# Designing a minibinder against EspC

The target is EspC, an excreted virulence factor associated with type VII (ESX) secretion in actinomycetes.

Target sequence: MGSSPQHPLESVHRARDALQQATTAQAHADPARQDLPAYGSALLGTLSALGGLTRVLADQLEQIDRERVRREALRDHPHEAVEHAIEHLNNLRRVLNMAVADAENYWSTVEHFWADTESPPEDRD

The site is a helical surface that mixes small residues, hydrophobic side chains and charged groups. An 82-residue minibinder meets it mainly through its own third and fourth helices.

Starting binder: SISEKKRKKFEKFLKKVLKGDEEIDDDDKESIKLDSLSFEEVAELFKEANEAISKALLKGSSKLASKNARHFLKYMIKFIMQ

Here is the predicted structure of the unmutated complex.
Amino acid sequence: MGSSPQHPLESVHRARDALQQATTAQAHADPARQDLPAYGSALLGTLSALGGLTRVLADQLEQIDRERVRREALRDHPHEAVEHAIEHLNNLRRVLNMAVADAENYWSTVEHFWADTESPPEDRD
Amino acid sequence: SISEKKRKKFEKFLKKVLKGDEEIDDDDKESIKLDSLSFEEVAELFKEANEAISKALLKGSSKLASKNARHFLKYMIKFIMQ
């Protein structure tokens, strides 16, 4: 249904909506054992995508015309304001990296719930 | 945006990751040269890998294939998130 370009923020809103829908759907499901590590992979993907967005936003702020911000801002120190915004995005990316580590640990933990002999043999040679 | 040669090399490596016959070491990861790709190129490859890995995990994968996939996605995330 997207026949014309959408503002990138709308894509972020659709991602939020999709996650909310997935939360509701999963709350009503009985997960199969294979779902547990698959969610580990999916959580890494979701966190990585959000981390990438914060990286792009921080990079764009690094390139902002600080003289224009100084002229148009209500603050006395607009260079510091831009640096503070960048710092917050970098802190957010750091927190997301910690979340990736936890999602990885979750994945590592659940991948050991069953022995390999219990795995479906569909990838046999 | 990614050259066909680079994509084919990446997809061949991804198949090795998912087959789970052997561990993926640092030389294997370096062979796909993610450090030579732009942020957008790495993000595109990551999406492909993440989707393929999720599908393989849903069908059931060996512990080694799962471990390989987990380590590989983490390696790629380094290039996405710095």

All structures and effects on binding here come from computation and have not been tested experimentally. Each step makes one or more replacements in the reference, the best design so far.

## Step 1

Problem: What does F46->P do in the binder's third helix?

Solution: The design ranks far worse, with no reliable bound arrangement. Binder F46 lies against target G45 and S48. Proline removes that aromatic cover and lacks the backbone NH a helix needs, so both packing and fold may suffer.

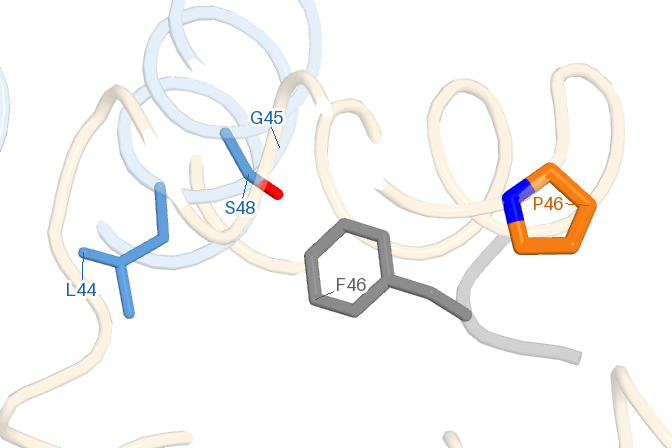
F46->P is overlaid on the earlier pose near target L44, G45 and S48, with the old side chain gray, the new one orange and target residues blue. Each close-up shows one of several predicted models, with close polar atoms joined by dashes; a bond that most other predictions lack is treated as absent in the text.

## Step 2

Problem: How does S66->G fare in the binder's fourth helix?

Solution: Predicted binding is reduced. The serine hydrogen-bonds to target W107 and E111, which glycine only grazes, so losing the polar side chain is a plausible cause. Binder L57 also leaves target P37, and binder Q82 leaves target R55.

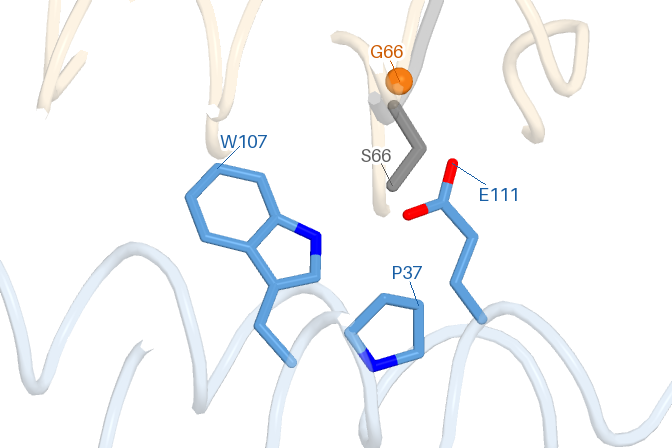
S66->G is shown with target P37, W107 and E111.

## Step 3

Problem: What follows from R70->F, also in the fourth helix?

Solution: It ranks worse, and its placement becomes uncertain. The arginine lies along target E104, W107 and S108 and forms a salt bridge with E111. A rigid, uncharged ring probably suits these acidic surroundings less well.

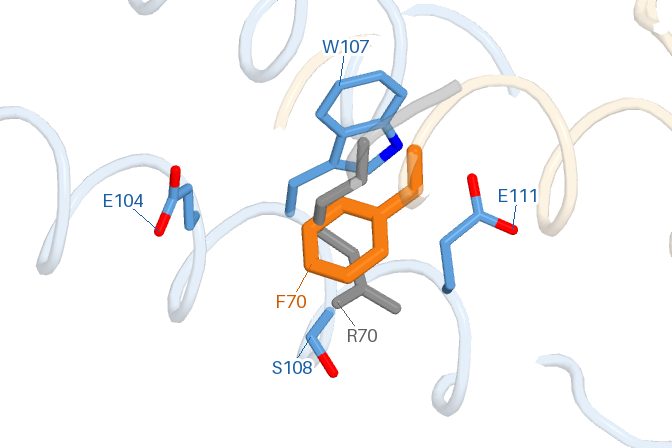
R70->F is shown with target E104, W107, S108 and E111.

## Step 4

Problem: What happens with S66->R in the same helix?

Solution: The modelled interaction gets weaker. Arginine trades serine's hydrogen bonds for contact with target E111 and W114, including a salt bridge to E111. Meanwhile binder R70 loses its own bridge to E111, binder I53 leaves target W107, and binder L57 leaves target P37. The long side chain seems to gain its contacts at its neighbours' expense.

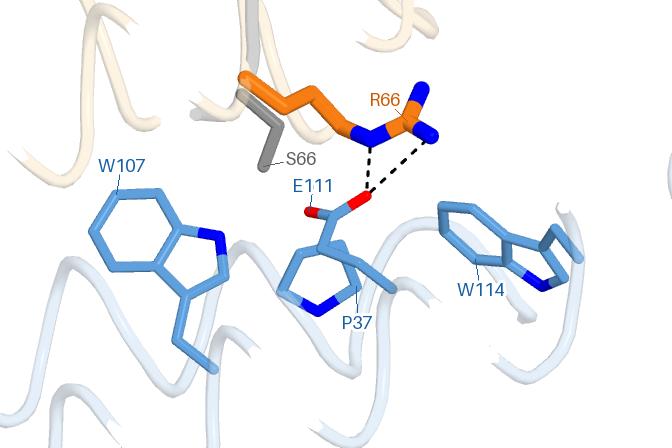
S66->R is shown with target P37, W107, E111 and W114.

## Step 5

Problem: What does M81->F do at the end of the fourth helix?

Solution: Predicted binding is improved, and this becomes the reference. Phenylalanine keeps methionine's contacts with target G51, R93, L96 and N97, including the backbone hydrogen bond to R93, and adds L47, S48 and V100. The ring appears to fill this partly hydrophobic patch better, although binder Q82 stops resting against target R55.

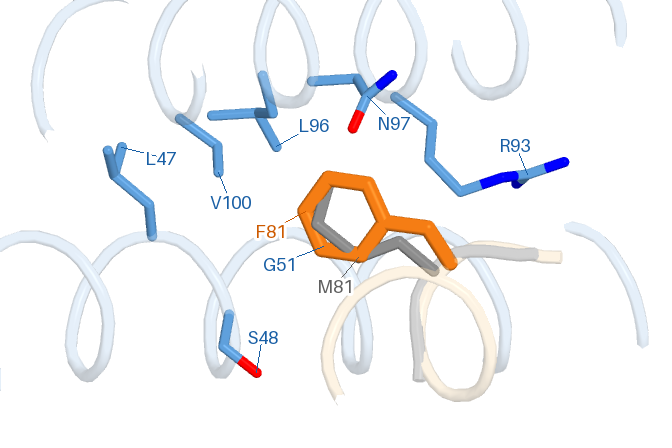
M81->F is shown with target L47, S48, G51, R93, L96, N97 and V100.

## Step 6

Problem: How does L57->G fare in the third helix?

Solution: It ranks far worse. Leucine touches target A38 and W107, whereas glycine only brushes Q34. Binder S66 and A69 also lose hold of target W107, though binder L73 gains target L44. Removing the whole side chain likely leaves a gap and loosens the helix.

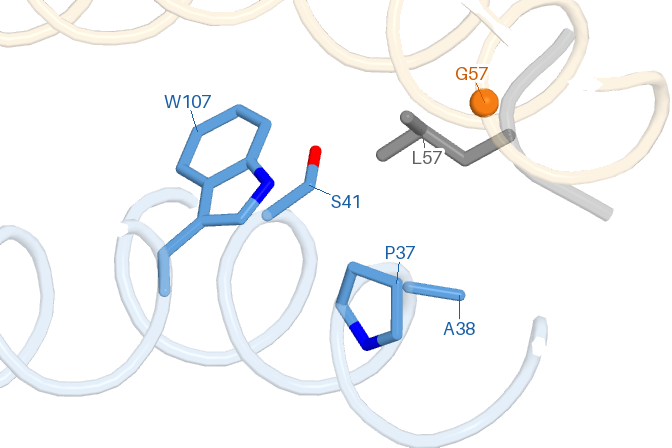
L57->G is shown with target P37, A38, S41 and W107.

## Step 7

Problem: What is the effect of I77->Q in the fourth helix?

Solution: Predicted binding is reduced. Isoleucine meets target L44, S48 and V100. Glutamine keeps only V100 and hydrogen-bonds to N97, while binder F81 loses its backbone bond to target R93. A long polar side chain may disturb the fit around F81.

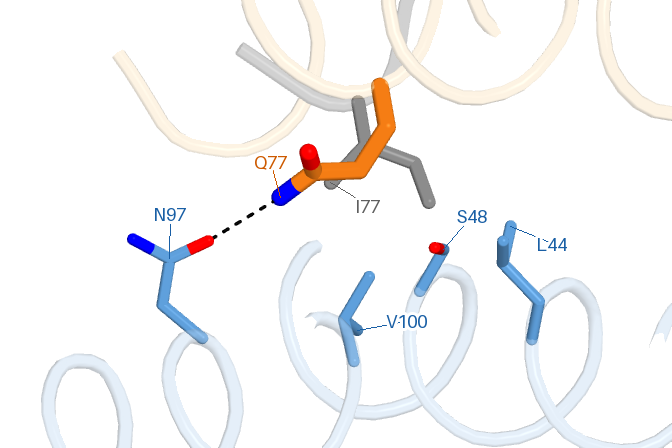
I77->Q is shown with target L44, S48, N97 and V100.

## Step 8

Problem: What comes of F79->I near the binder's C-terminus?

Solution: The design ranks worse. The backbone hydrogen bond from position 79 to target R55 fades to a faint contact. Since that bond does not involve the ring, the effect is probably indirect, perhaps through a shift in the helix end.

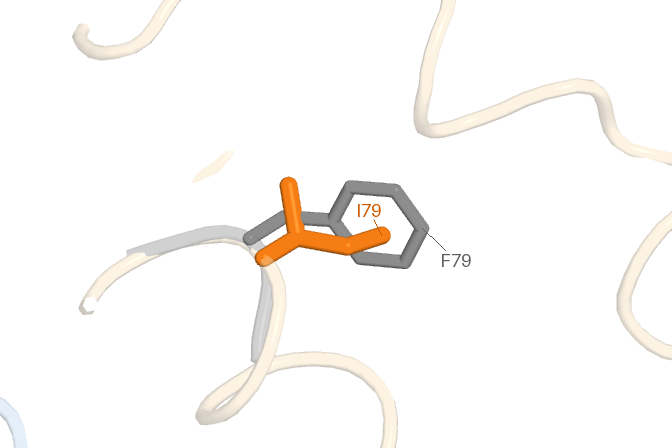
F79->I is shown with no target residue close enough to draw.

## Step 9

Problem: What does L73->I do in the fourth helix?

Solution: The modelled interaction gets much weaker. Leucine rests against target W107, while isoleucine meets L44 instead. Binder S54 gains a hydrogen bond to target S41, which does not compensate. The two side chains are isomers, so shape apparently matters beside W107.

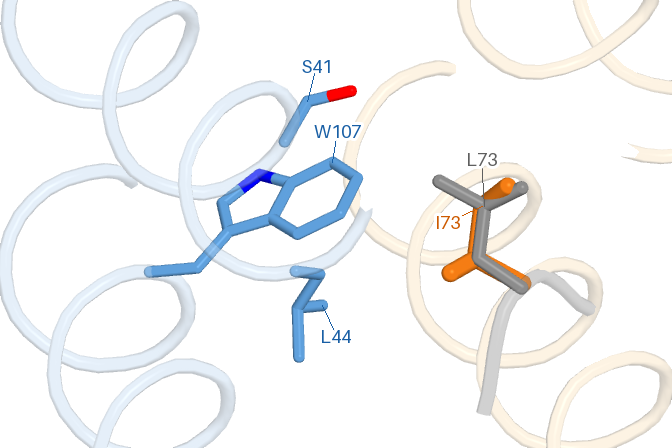
L73->I is shown with target S41, L44 and W107.

## Step 10

Problem: How does K67->I fare in the same helix?

Solution: Predicted binding is essentially unchanged, and the reference stays. A marginal contact with target E111 becomes a backbone hydrogen bond. Binder S54 and K63 gain hydrogen bonds to target S41 and H112 respectively, and binder S66 settles against target E111. These additions bring no clear benefit, for reasons the contacts do not reveal.

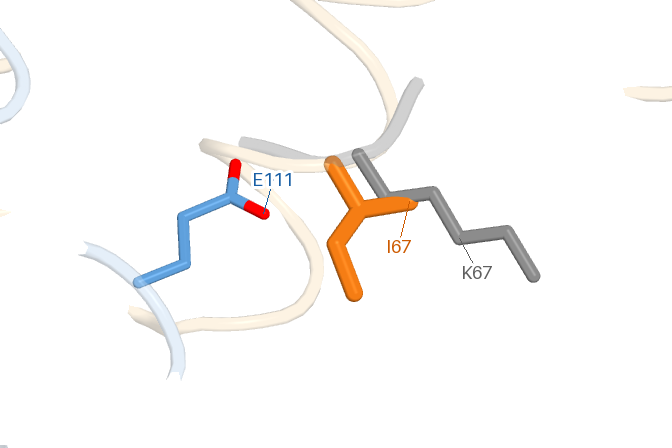
K67->I is shown with target E111.

## Step 11

Problem: What results from L57->K/K63->I/R70->L, spanning both interface helices?

Solution: The variant ranks far worse and has no dependable docking. In the reference, binder L57 meets target A38 and W107, binder K63 skims target E111, and binder R70 bridges to it. Adding charge at a nonpolar contact while removing it near an acidic one may be responsible, but the effects cannot be separated.

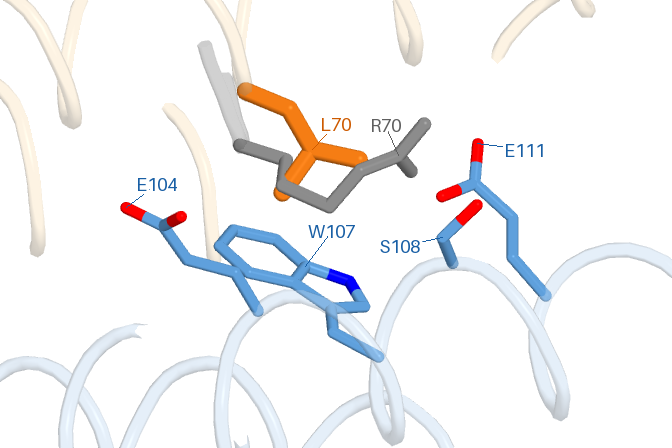
R70->L is shown with target E104, W107, S108 and E111.

## Step 12

Problem: What about L57->T/R70->E/L73->D in those two helices?

Solution: Predicted binding is greatly reduced, and the pose is unresolved. All the original side chains touch target W107. The replacements make its surroundings more polar and would bring negative charge near target E104 and E111, a likely combined penalty.

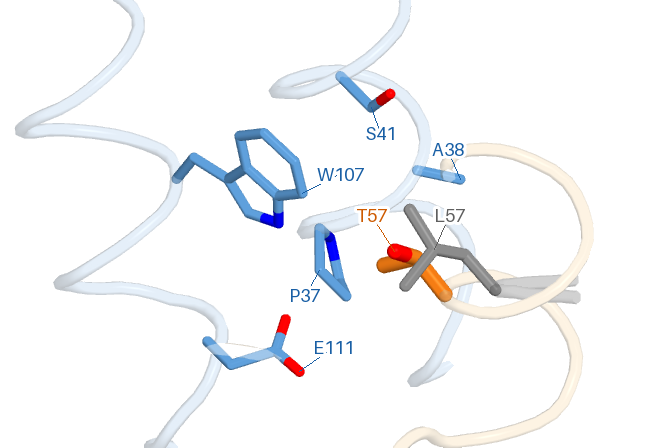
L57->T is shown with target P37, A38, S41, W107 and E111.

## Step 13

Problem: What does S54->T do in the third helix?

Solution: It ranks better and becomes the reference, keeping F81. Serine hardly reaches target S41, but threonine hydrogen-bonds to it, and binder L73 gains contact with target L44. The added methyl may steady the hydroxyl or improve the local fit, since a bond to S41 does not suffice in steps 9 and 10.

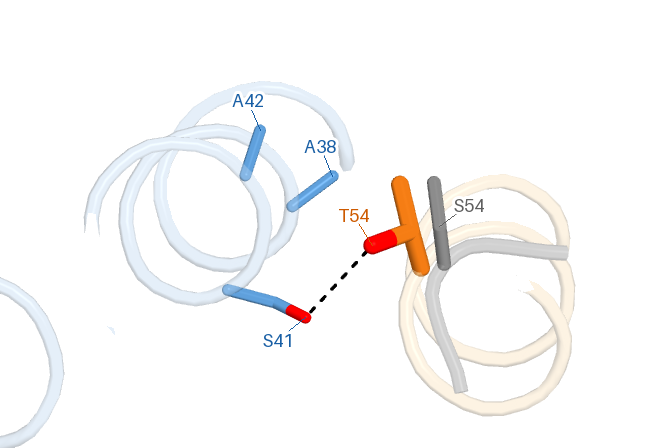
S54->T is shown with target A38, S41 and A42.

## Step 14

Problem: What follows from S62->R/K63->Q/R70->S, in the fourth helix and the loop before it?

Solution: The design ranks far worse, with no trustworthy placement. In the reference, binder S62 has no lasting target contact, binder K63 meets target H112 and A115, and binder R70 spans target E104, W107, S108 and E111. Shortening R70 is a reasonable suspect, though its share is unknown.

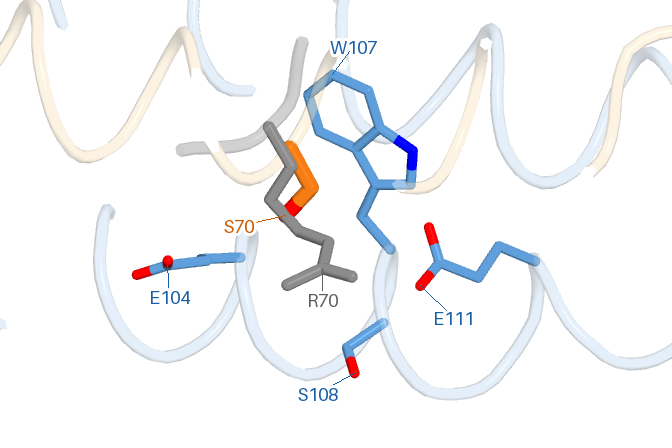
R70->S is overlaid on the earlier pose near target E104, W107, S108 and E111.

## Step 15

Problem: How does Q82->Y fare at the binder's last residue?

Solution: It ranks about the same and is not kept. A backbone hydrogen bond to target R55 gives way to glancing contacts with R55, R93 and N97, and binder K74 and F81 leave target V100. The contacts do not explain why this costs so little.

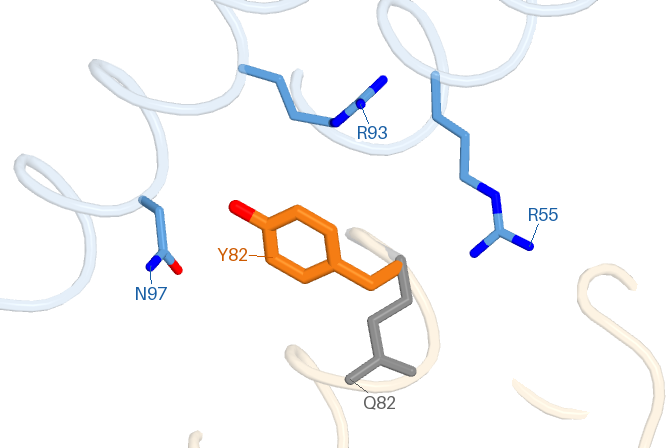
Q82->Y is shown with target R55, R93 and N97.

## Step 16

Problem: What is the effect of K67->H in the fourth helix?

Solution: Predicted binding is about level, so the reference stands. Histidine, like lysine, only skims target E111, and binder K74 loses contact with target V100. Together with step 10, this suggests the side chain at 67 contributes little.

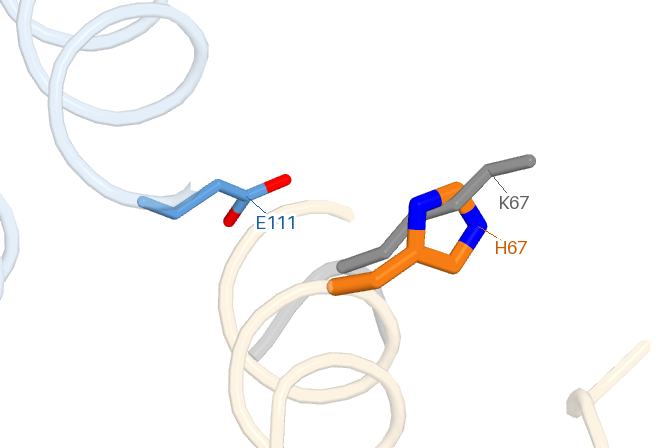
K67->H is shown with target E111.

## Step 17

Problem: What results from L57->V/S66->N/I77->T across both interface helices?

Solution: The modelled interaction gets stronger, and all three replacements are kept. Valine holds target A38 and exchanges W107 for P37. Asparagine keeps the hydrogen bond and contact with target E111, but not the bond to W107. Threonine touches target L44, S48 and V100 only lightly.

Binder F46 gains target L44, and binder K74 gains target A101. Binder K63 leaves target H112, binder A69 leaves target W107, and binder R70 loses its salt bridge. The helices may settle into a better overall fit, but no single replacement can be credited.

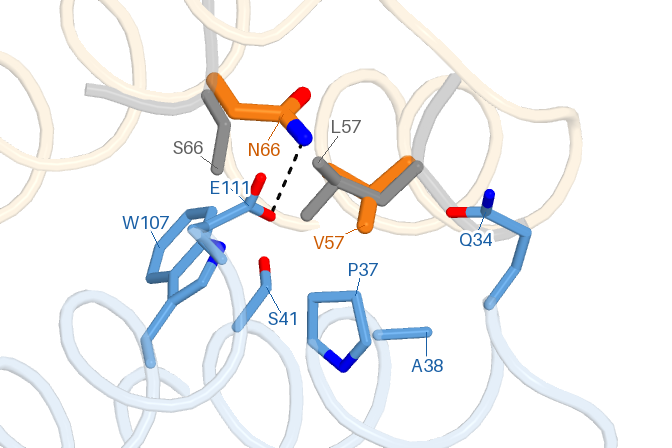
L57->V and S66->N are shown with target Q34, P37, A38, S41, W107 and E111.

## The resulting design

The best design carries S54->T/L57->V/S66->N/I77->T/M81->F. It ranks far better than the start, and its interface is predicted with confidence.

Final binder: SISEKKRKKFEKFLKKVLKGDEEIDDDDKESIKLDSLSFEEVAELFKEANEAITKAVLKGSSKLANKNARHFLKYMTKFIFQ

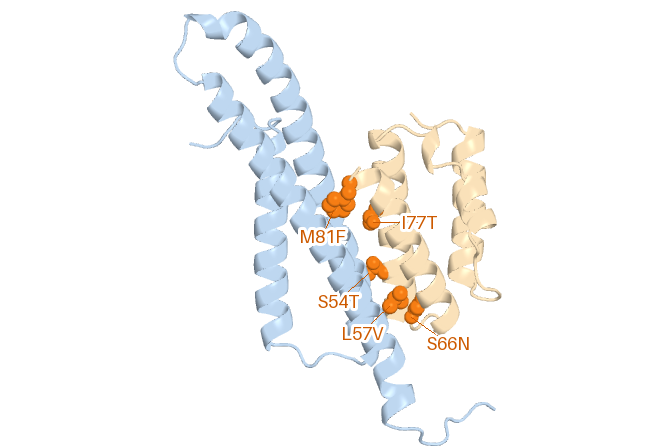
The final complex shows the target in pale blue and the binder in pale orange, with side chains that differ from the start as orange spheres.

## What this target wants

The predictions favor aromatic cover over the target's small residues: binder F46 over target G45 and S48, and binder F81 in the patch around target G51, L96 and V100. Binder F39 covers target G52, R55 and V56, though it is never varied. At target S41, they favor threonine at binder 54, alongside the hydrogen bonds of binder N50.

Around target W107, the favored design retains binder I53, L73 and R70. Every variant replacing R70 ranks worse, yet its salt bridge is absent from the best design, so its long reach may matter as well as its charge. Binder 57 appears to need a hydrophobic side chain against target A38, and binder 66 a compact hydrogen-bonding one facing target E111. Binder F79 is worth retaining, as its backbone and that of I80 bond to target R55. Binder 67 and 82 tolerate the replacements tried.

The predictions disfavor proline at binder 46, glycine at 57 or 66, arginine at 66, isoleucine at 73 or 79, and glutamine at 77. V57, N66 and T77 are supported only as a set.